# Tuning a nanobody against flavodoxin

The target is a flavodoxin from Clostridiaceae: MKKISIIYSSQSGNVEVLANEIYEGAKEAGADVTIKLVHEASKEDVLSADALAFGSPSKNNNNIDQEDLAPFLKQFELTLNENKPVVLFGSYGWDNGEFMEKFKDLMNDYSFKVIGDIAVNEAPSKEELKKSRELGKLLAK

The starting binder is a nanobody: QVQLQESGGGLVQAGGSLRLSCAASGSTISGSVVTWYRQAPGKQREWVATMLSIGIAQYASSVEGRFTLSRDNAKNTVYLQMNSLKPEDTAVYYCNLYKGGDFYWGQGTQVTVSS

Folding the sequences together gives this model.
């Protein structure tokens, strides 16, 4: 059974709905899925997983969460991540979703393989929720 | 058809407690995402707390440690226990249910915290 960890930072509730859809998609596809807020996650949640989902709202300066998520991810800068598959998700307000391109670059720099992503403006639409579910299924393949 | 009914609001002195209920009909609370928002007069709606479909609760920093979500699947209801209430918590509290790609809203319940 494929082990998937979903780890995310939240500020407004929008990221939670995306995380929940990714969780449901991965469960439907038969994976062993866990979901945690980043401050509850451990290094082992990443290292022991076969695939991952990371989520963040966009913060000032079009970055991911710099208080909890970015420092958590930095633990894996020098680990052997072997192009472990990841999907990325998040929400943004006034920017154009530019934080997601930075997020992808960061994960690629750490030798994770970004296999999909979704960035939504505030609350997700039905189509964006459907895409989030499909990203969960993709992780479980 | 899905309907949500909030209840449990009222007038309470600072430091007091209230328990809000969000009762659903036409859909089950199990397997859904339930979110509480609040809105004070003249202010934008503010996120308060979210119960994920698997039962994990998440809170805004302004209420963490004081508010607790719980879910009773048999009564098809999510509860928001509000302790150590402050005048700043005064607002209409709204329940939102997400399930199956759709969002549903209740009509809200007034919470007033006097000093």
């Amino acid at each position: 059974m494929k082990k998937i960890s979903i780890i995310y930072s939240s500020q407004s509730g929008n990221v939670e709905v995306l995380a929940n859809e990714i969780y449901e998609g991965a469960k439907e596809a038969g994976a062993d899925v866990t979901i945690k807020l980043v401050h509850e996650a451990s290094k082992e949640d990443v290292l022991s997983a076969d695939a991952l989902a990371f989520g963040s709202p966009s913060k000032n300066n079009n970055n991911i969460d710099q208080e909890d998520l970015a420092p958590f991810l930095k633990q894996f800068e020098l680990t052997l991540n072997e192009n472990k598959p990841v999907v990325l998700f998040g929400s943004y307000g006034w920017d154009n979703g530019e934080f997601m391109e930075k997020f992808k670059d960061l994960m690629n720099d750490y030798s994770f393989k970004v296999i999909g992503d979704i960035a939504v403006n505030e609350a997700p639409s039905k189509e964006e929720l459907k895409k989030s579910r499909e990203l969960g299924k993709l992780l479980a393949k | 058809q899905v309907q949500l009914q909030e209840s449990g609001g009222g007038l309470v002195q600072a430091g007091g407690s209230l328990r809000l209920s969000c009762a659903a009909s036409g859909s089950t609370i199990s397997g859904s995402v339930v979110t509480w928002y609040r809105q004070a007069p003249g202010k934008q709606r503010e996120w308060v707390a979210t119960m994920l479909s698997i039962g994990i609760a998440q809170y805004a920093s302004s209420v963490e440690g004081r508010f607790t979500l719980s879910r009773d699947n048999a009564k098809n209801t999510v509860y928001l226990q509000m302790n150590s209430l402050k005048p700043e918590d005064t607002a209409v509290y709204y329940c939102n249910l997400y399930k199956g790609g759709d969002f549903y809203w209740g009509q809200g319940t007034q919470v007033t915290v006097s000093s």

The site spans the target's helical residues E16, V17, N20, E21, Y23 and E24, the loop from S10 to G13, strand residues Y8, I35 and L37, and a second helix bearing K126 and L129. Numbering runs sequentially along each chain, not by an antibody scheme. Every structure and outcome here is a computed prediction, not a laboratory measurement.

Each variant is built on the best design so far, called the baseline. Mutated residues always belong to the binder, and the residues they touch to the target.

1. L52W and I56W put tryptophans into CDR2, where L52 rests against I35 and I56 has no steady partner. In the model, the pair seems to diminish affinity. No reliable pose emerges, perhaps because the rings are too bulky.

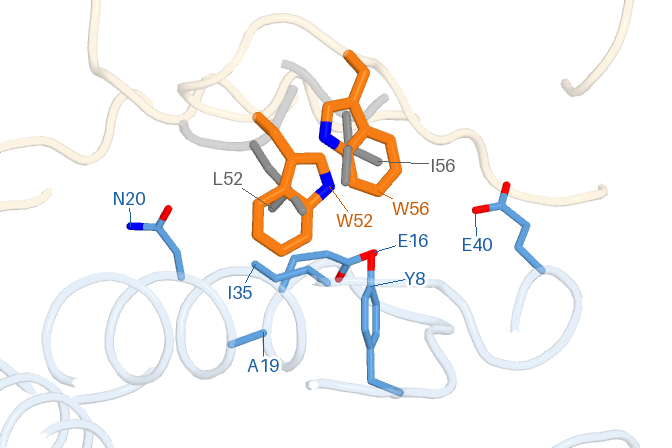
L52W and I56W near target Y8 and I35, with old side chains gray, new ones orange and target residues blue. Throughout, dashed lines are the polar contacts of just the one model drawn; the description keeps to bonds found in a majority of the models.

2. T50S removes a methyl group beside E16, while S53T adds one to a residue that hydrogen-bonds to N20 and E24. Compared with the baseline, they produce equivalent predicted binding and are not kept. The old contacts survive, T53 leans on N20, and binder W47 and E64 reach target S10 and H39, respectively. Extra contacts need not mean a better design.

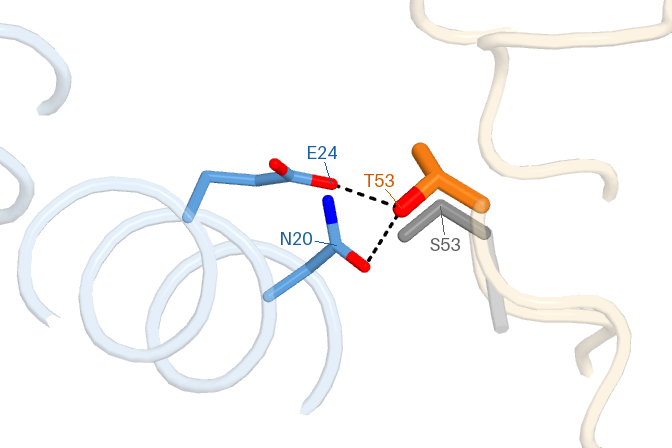
S53T with target N20 and E24.

3. L52D and Y98R replace the leucine on I35 and a CDR3 tyrosine that lies against V17, E21 and L129, hydrogen-bonding to E21. With these mutations, the target is expected to find the binder a looser partner. The pose becomes uncertain, plausibly because charges suit these largely nonpolar contacts poorly.

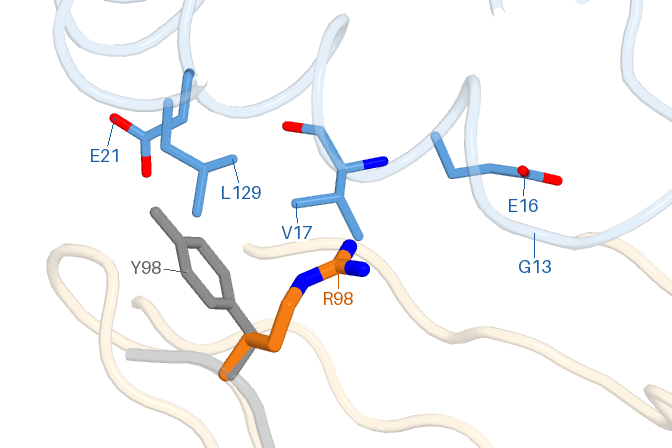
Y98R in an overlay with target V17, E21 and L129.

4. L52A and I54V shorten the side chains touching I35 and Y23, respectively. They are predicted to diminish affinity. The binder has no convincing placement, and lost hydrophobic contact is a possible cause.

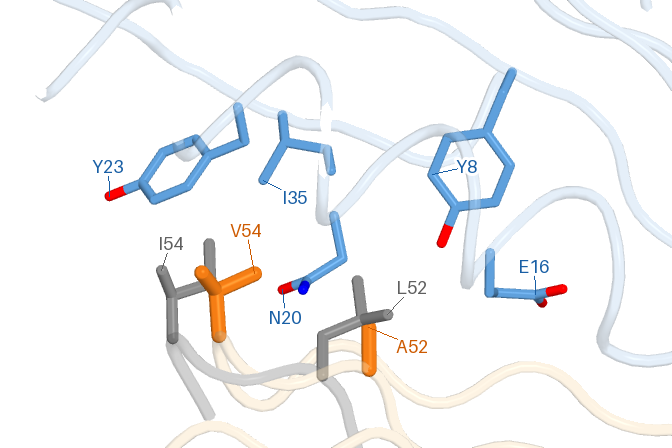
L52A and I54V with target I35 and Y23.

5. I54V again trims the residue on Y23, now alongside Q58S, which shortens a glutamine lying on L37. Together they produce tighter predicted binding and become the baseline. V54 still meets Y23, S58 keeps L37 and adds hydrogen bonds to S10 and E16, and binder L52 picks up Y8. The short serine may bring its hydroxyl to just the distance these polar groups need, though neither mutation is tested alone.

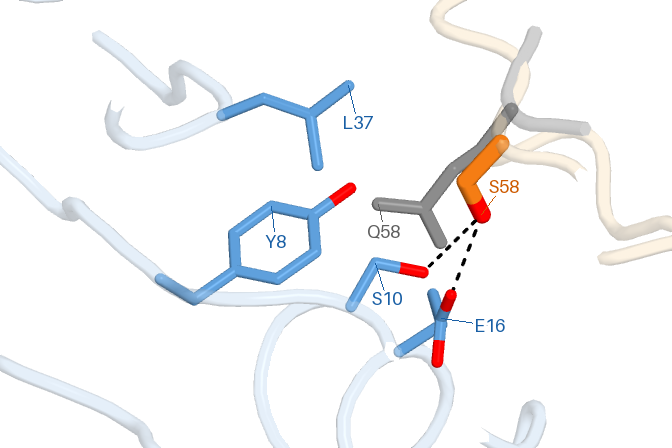
Q58S with target S10, E16 and L37.

6. V33Y enlarges a CDR1 residue touching N20, and S53N alters the hydrogen-bond partner of N20 and E24. The target is predicted to find this binder a far looser partner. No dependable pose results, suggesting limited room around N20.

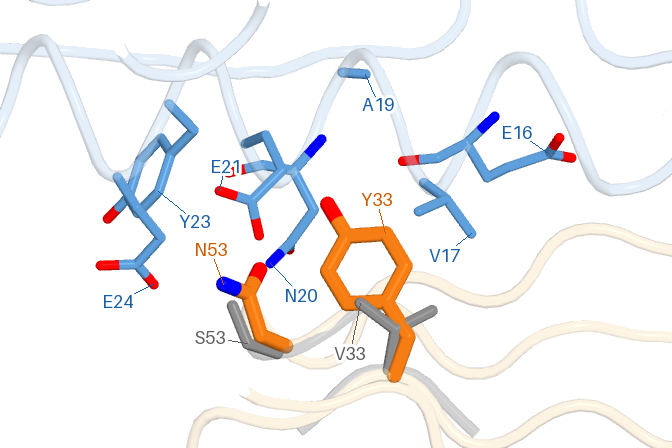
V33Y and S53N in an overlay with target N20 and E24.

7. S53T revisits the serine bonded to N20 and E24, while I56V trims an isoleucine that by now touches I35 and L37. The pair seems to enhance modelled affinity greatly, and both are carried forward. T53 retains the hydrogen bonds and nestles against N20, while V56 touches only L37. Threonine probably adds packing while preserving the hydroxyl, but it brings no net gain in variant 2, so the accompanying mutation appears to matter.

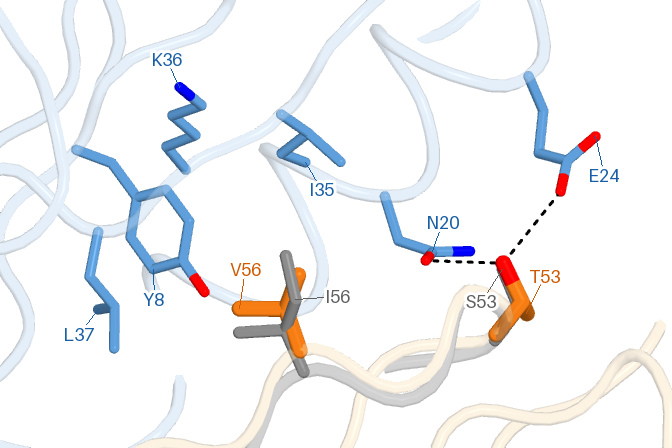
S53T and I56V with target N20, E24, I35 and L37.

8. T53M removes the hydroxyl facing N20 and E24, and S58G deletes a side chain that bonds to E16 and touches L37. Against the baseline, they produce looser computed binding. M53 lies on Y23 and E24 without the hydrogen bonds, and G58 only grazes L37. Nonpolar contact apparently does not make up for the lost polar links.

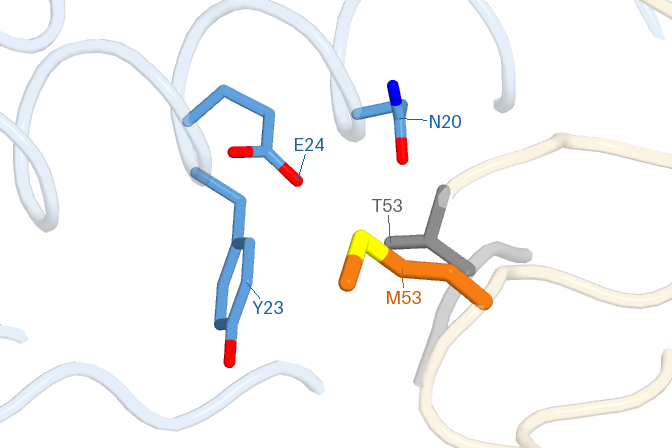
T53M with target N20, Y23 and E24.

9. T53N changes the same partner of N20 and E24, while Y98G strips away the ring on V17, E21 and L129. The target is expected to find this binder an essentially unchanged partner, so the baseline stays. The pose is different, however, with N53 merely brushing A123 and G98 skimming S12. These contacts do not explain the tie, which says little about what the original pose needs.

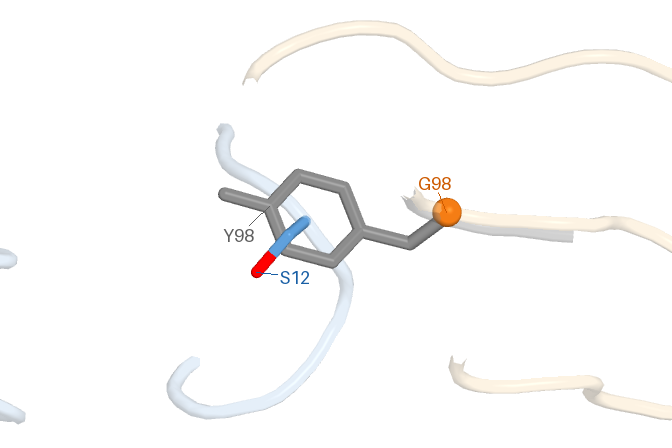
Y98G in an overlay with target S12.

10. L52I reshapes a leucine now touching Y8, E16 and I35, and Y98R replaces the tyrosine on V17, E21 and L129. Predicted affinity falls sharply, and no trustworthy pose remains. Arginine could in principle pair with E21, but may cover the nonpolar patch poorly, and isoleucine's earlier branch may also fit badly.

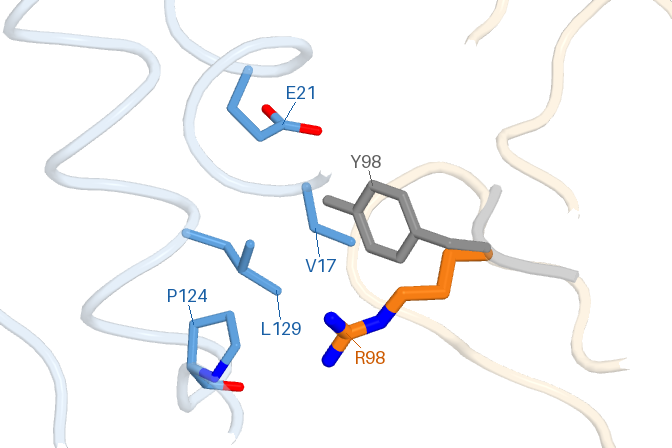
Y98R in an overlay with target V17, E21, P124 and L129.

11. V56I restores the larger residue beside L37, and S58N lengthens the serine contacting E16 and L37. They produce looser modelled binding than the baseline. Yet I56 regains I35, and N58 keeps both partners while bonding to the backbone of S10. The contacts leave this loss unexplained.

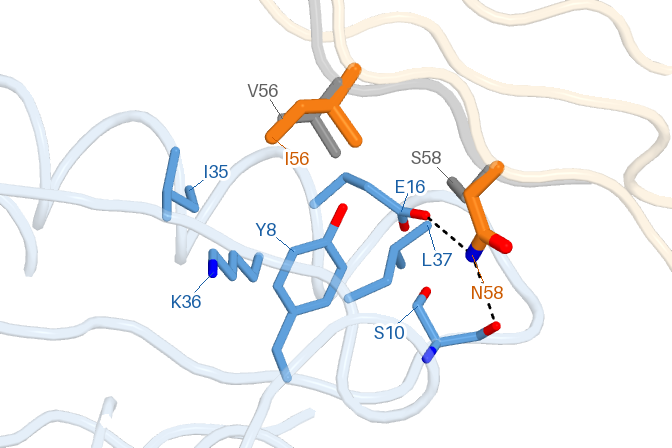
V56I and S58N with target S10, E16, I35 and L37.

12. T50D changes the threonine against E16, and V56S the valine against L37. With both in place, the target is predicted to find the binder a much looser partner. The model cannot place it with confidence. Repulsion between D50 and E16 is a likely contributor, as is lost hydrophobic cover for L37.

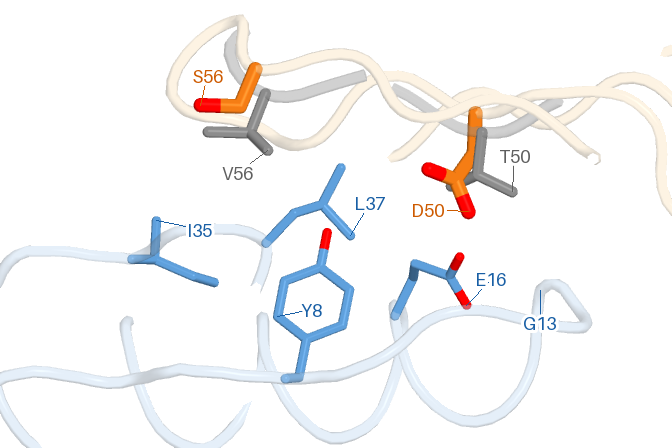
T50D and V56S with target E16 and L37.

13. L52N and Y98T put small polar groups in place of the leucine on Y8, E16 and I35 and the tyrosine on V17, E21 and L129. They seem to diminish computed affinity severely. The binder shifts pose, with N52 bonding to the backbone of P124, and T98 touching G13 and bonding to E16. These links presumably cannot replace the original packing.

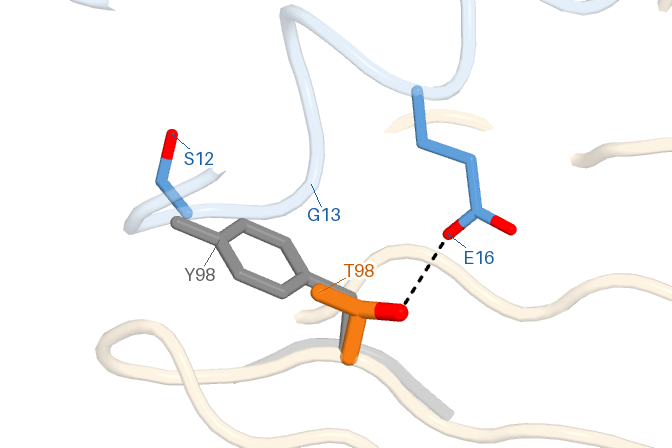
Y98T in an overlay with target G13 and E16.

14. G100D and G101Y give side chains to two CDR3 glycines, the first without a steady contact and the second just brushing K126 and L129. They produce tighter predicted binding and join the baseline. Y101 spreads across E21, K126, L129 and K130, while D100 finds no consistent partner. The ring's added coverage is a plausible reason, although an effect of D100 on charge or loop shape cannot be excluded.

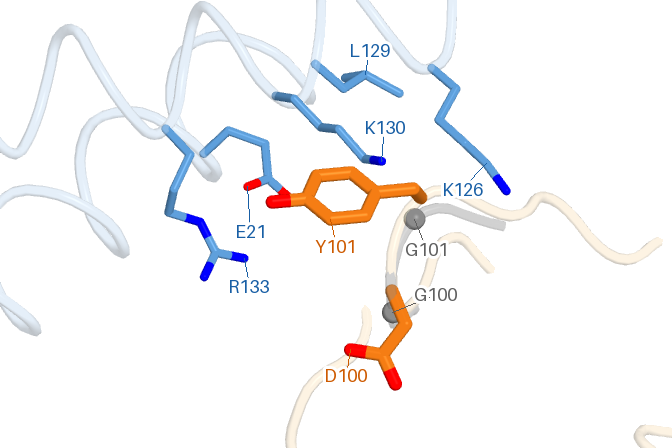
G100D and G101Y with target E21, K126, L129 and K130.

15. L52A cuts back the leucine on Y8, E16, N20 and I35, and Y98A the tyrosine on V17, E21 and L129. The target is expected to find the result a far looser partner. A52 has no steady contact, A98 retains only V17, and binder T53 loses its backbone bond to N20 and its bond to E24. The larger side chains may help hold other contacts in register.

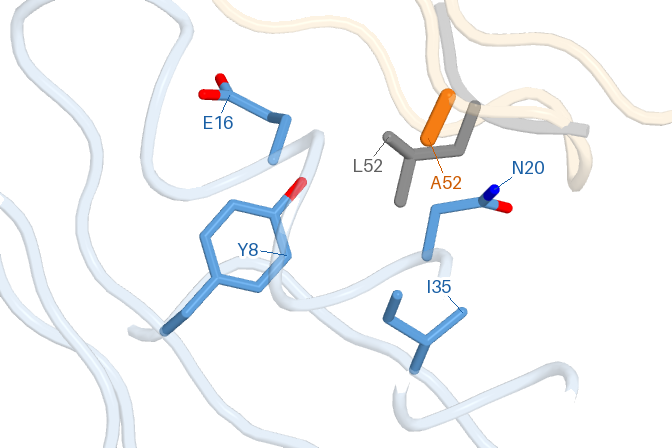
L52A with target Y8, E16, N20 and I35.

16. V33H and S58H replace the valine on V17 and N20 and the serine contacting E16 and L37. They are predicted to diminish affinity greatly. H33 and binder W47 both gain E16, while H58 trades the E16 hydrogen bond for one to Y8 and lies against Y8, K36 and L37. Meanwhile, binder L52 loses Y8 and E16, and V56 loses L37, suggesting that the rings displace useful neighbors.

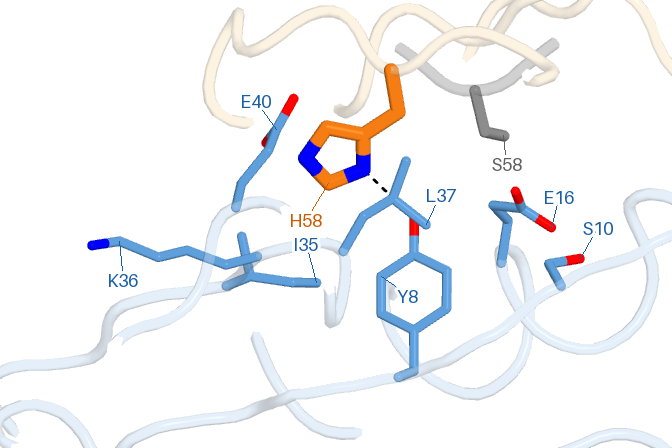
S58H with target Y8, E16, K36 and L37.

17. Y98R and F103W change two aromatics that share V17 and L129, with Y98 also bonding to E21. Compared with the baseline, they produce much looser modelled binding. R98 touches only V17, forming no salt bridge to E21, and W103 has no stable contact. Binder T50, L52 and V56 also lose E16, Y8 and L37, respectively, so a poor fit in CDR3 may unsettle CDR2.

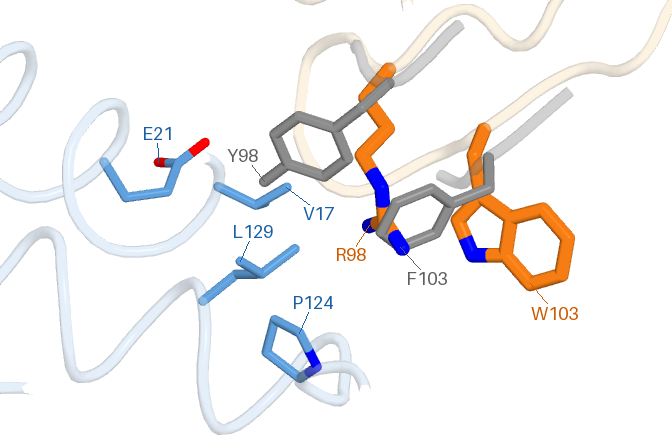
Y98R and F103W with target V17, E21 and L129.

The best design is variant 14, which carries S53T, I54V, I56V, Q58S, G100D and G101Y. Its interface is confidently modelled, and it is predicted to bind far better than the start.

Its sequence is: QVQLQESGGGLVQAGGSLRLSCAASGSTISGSVVTWYRQAPGKQREWVATMLTVGVASYASSVEGRFTLSRDNAKNTVYLQMNSLKPEDTAVYYCNLYKDYDFYWGQGTQVTVSS

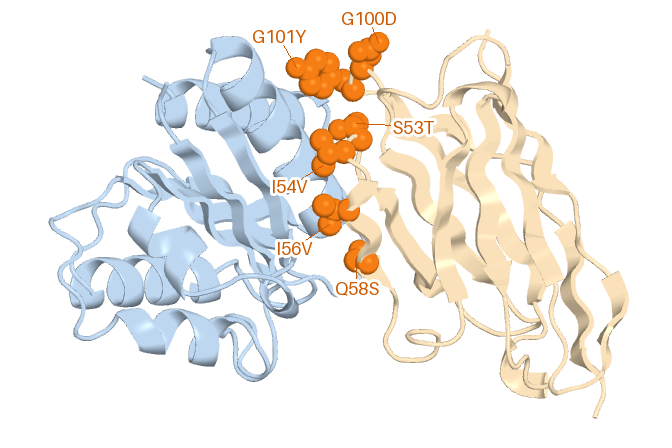
The final complex, with the target pale blue, the binder pale orange and side chains that differ from the start as orange spheres.

What does this flavodoxin want? In CDR2, the predictions favor compact hydroxyl side chains facing the polar helix: binder T50 against E16, S58 hydrogen-bonded to E16, and T53 bonded to N20 and E24. Around them they favor modest hydrophobic residues, with L52 on Y8 and I35, V54 on Y23, V56 on I35 and L37, and CDR1's V33 on V17 and N20. Framework W47 covers the target's loop from Q11 to G13.

In CDR3, the predictions favor aromatics. Binder Y98 and F103 cover V17 and L129, Y98 bonds to E21, and Y101 extends along the second helix beside the salt bridge from binder D102 to K126.

The predictions disfavor variants with rings at binder positions 33 or 58, an acid facing target E16, or any tested replacement of L52. Replacing Y98 at best gives a tie in another pose. Since every variant pairs two mutations, these preferences are firmer for the combinations than for any single residue.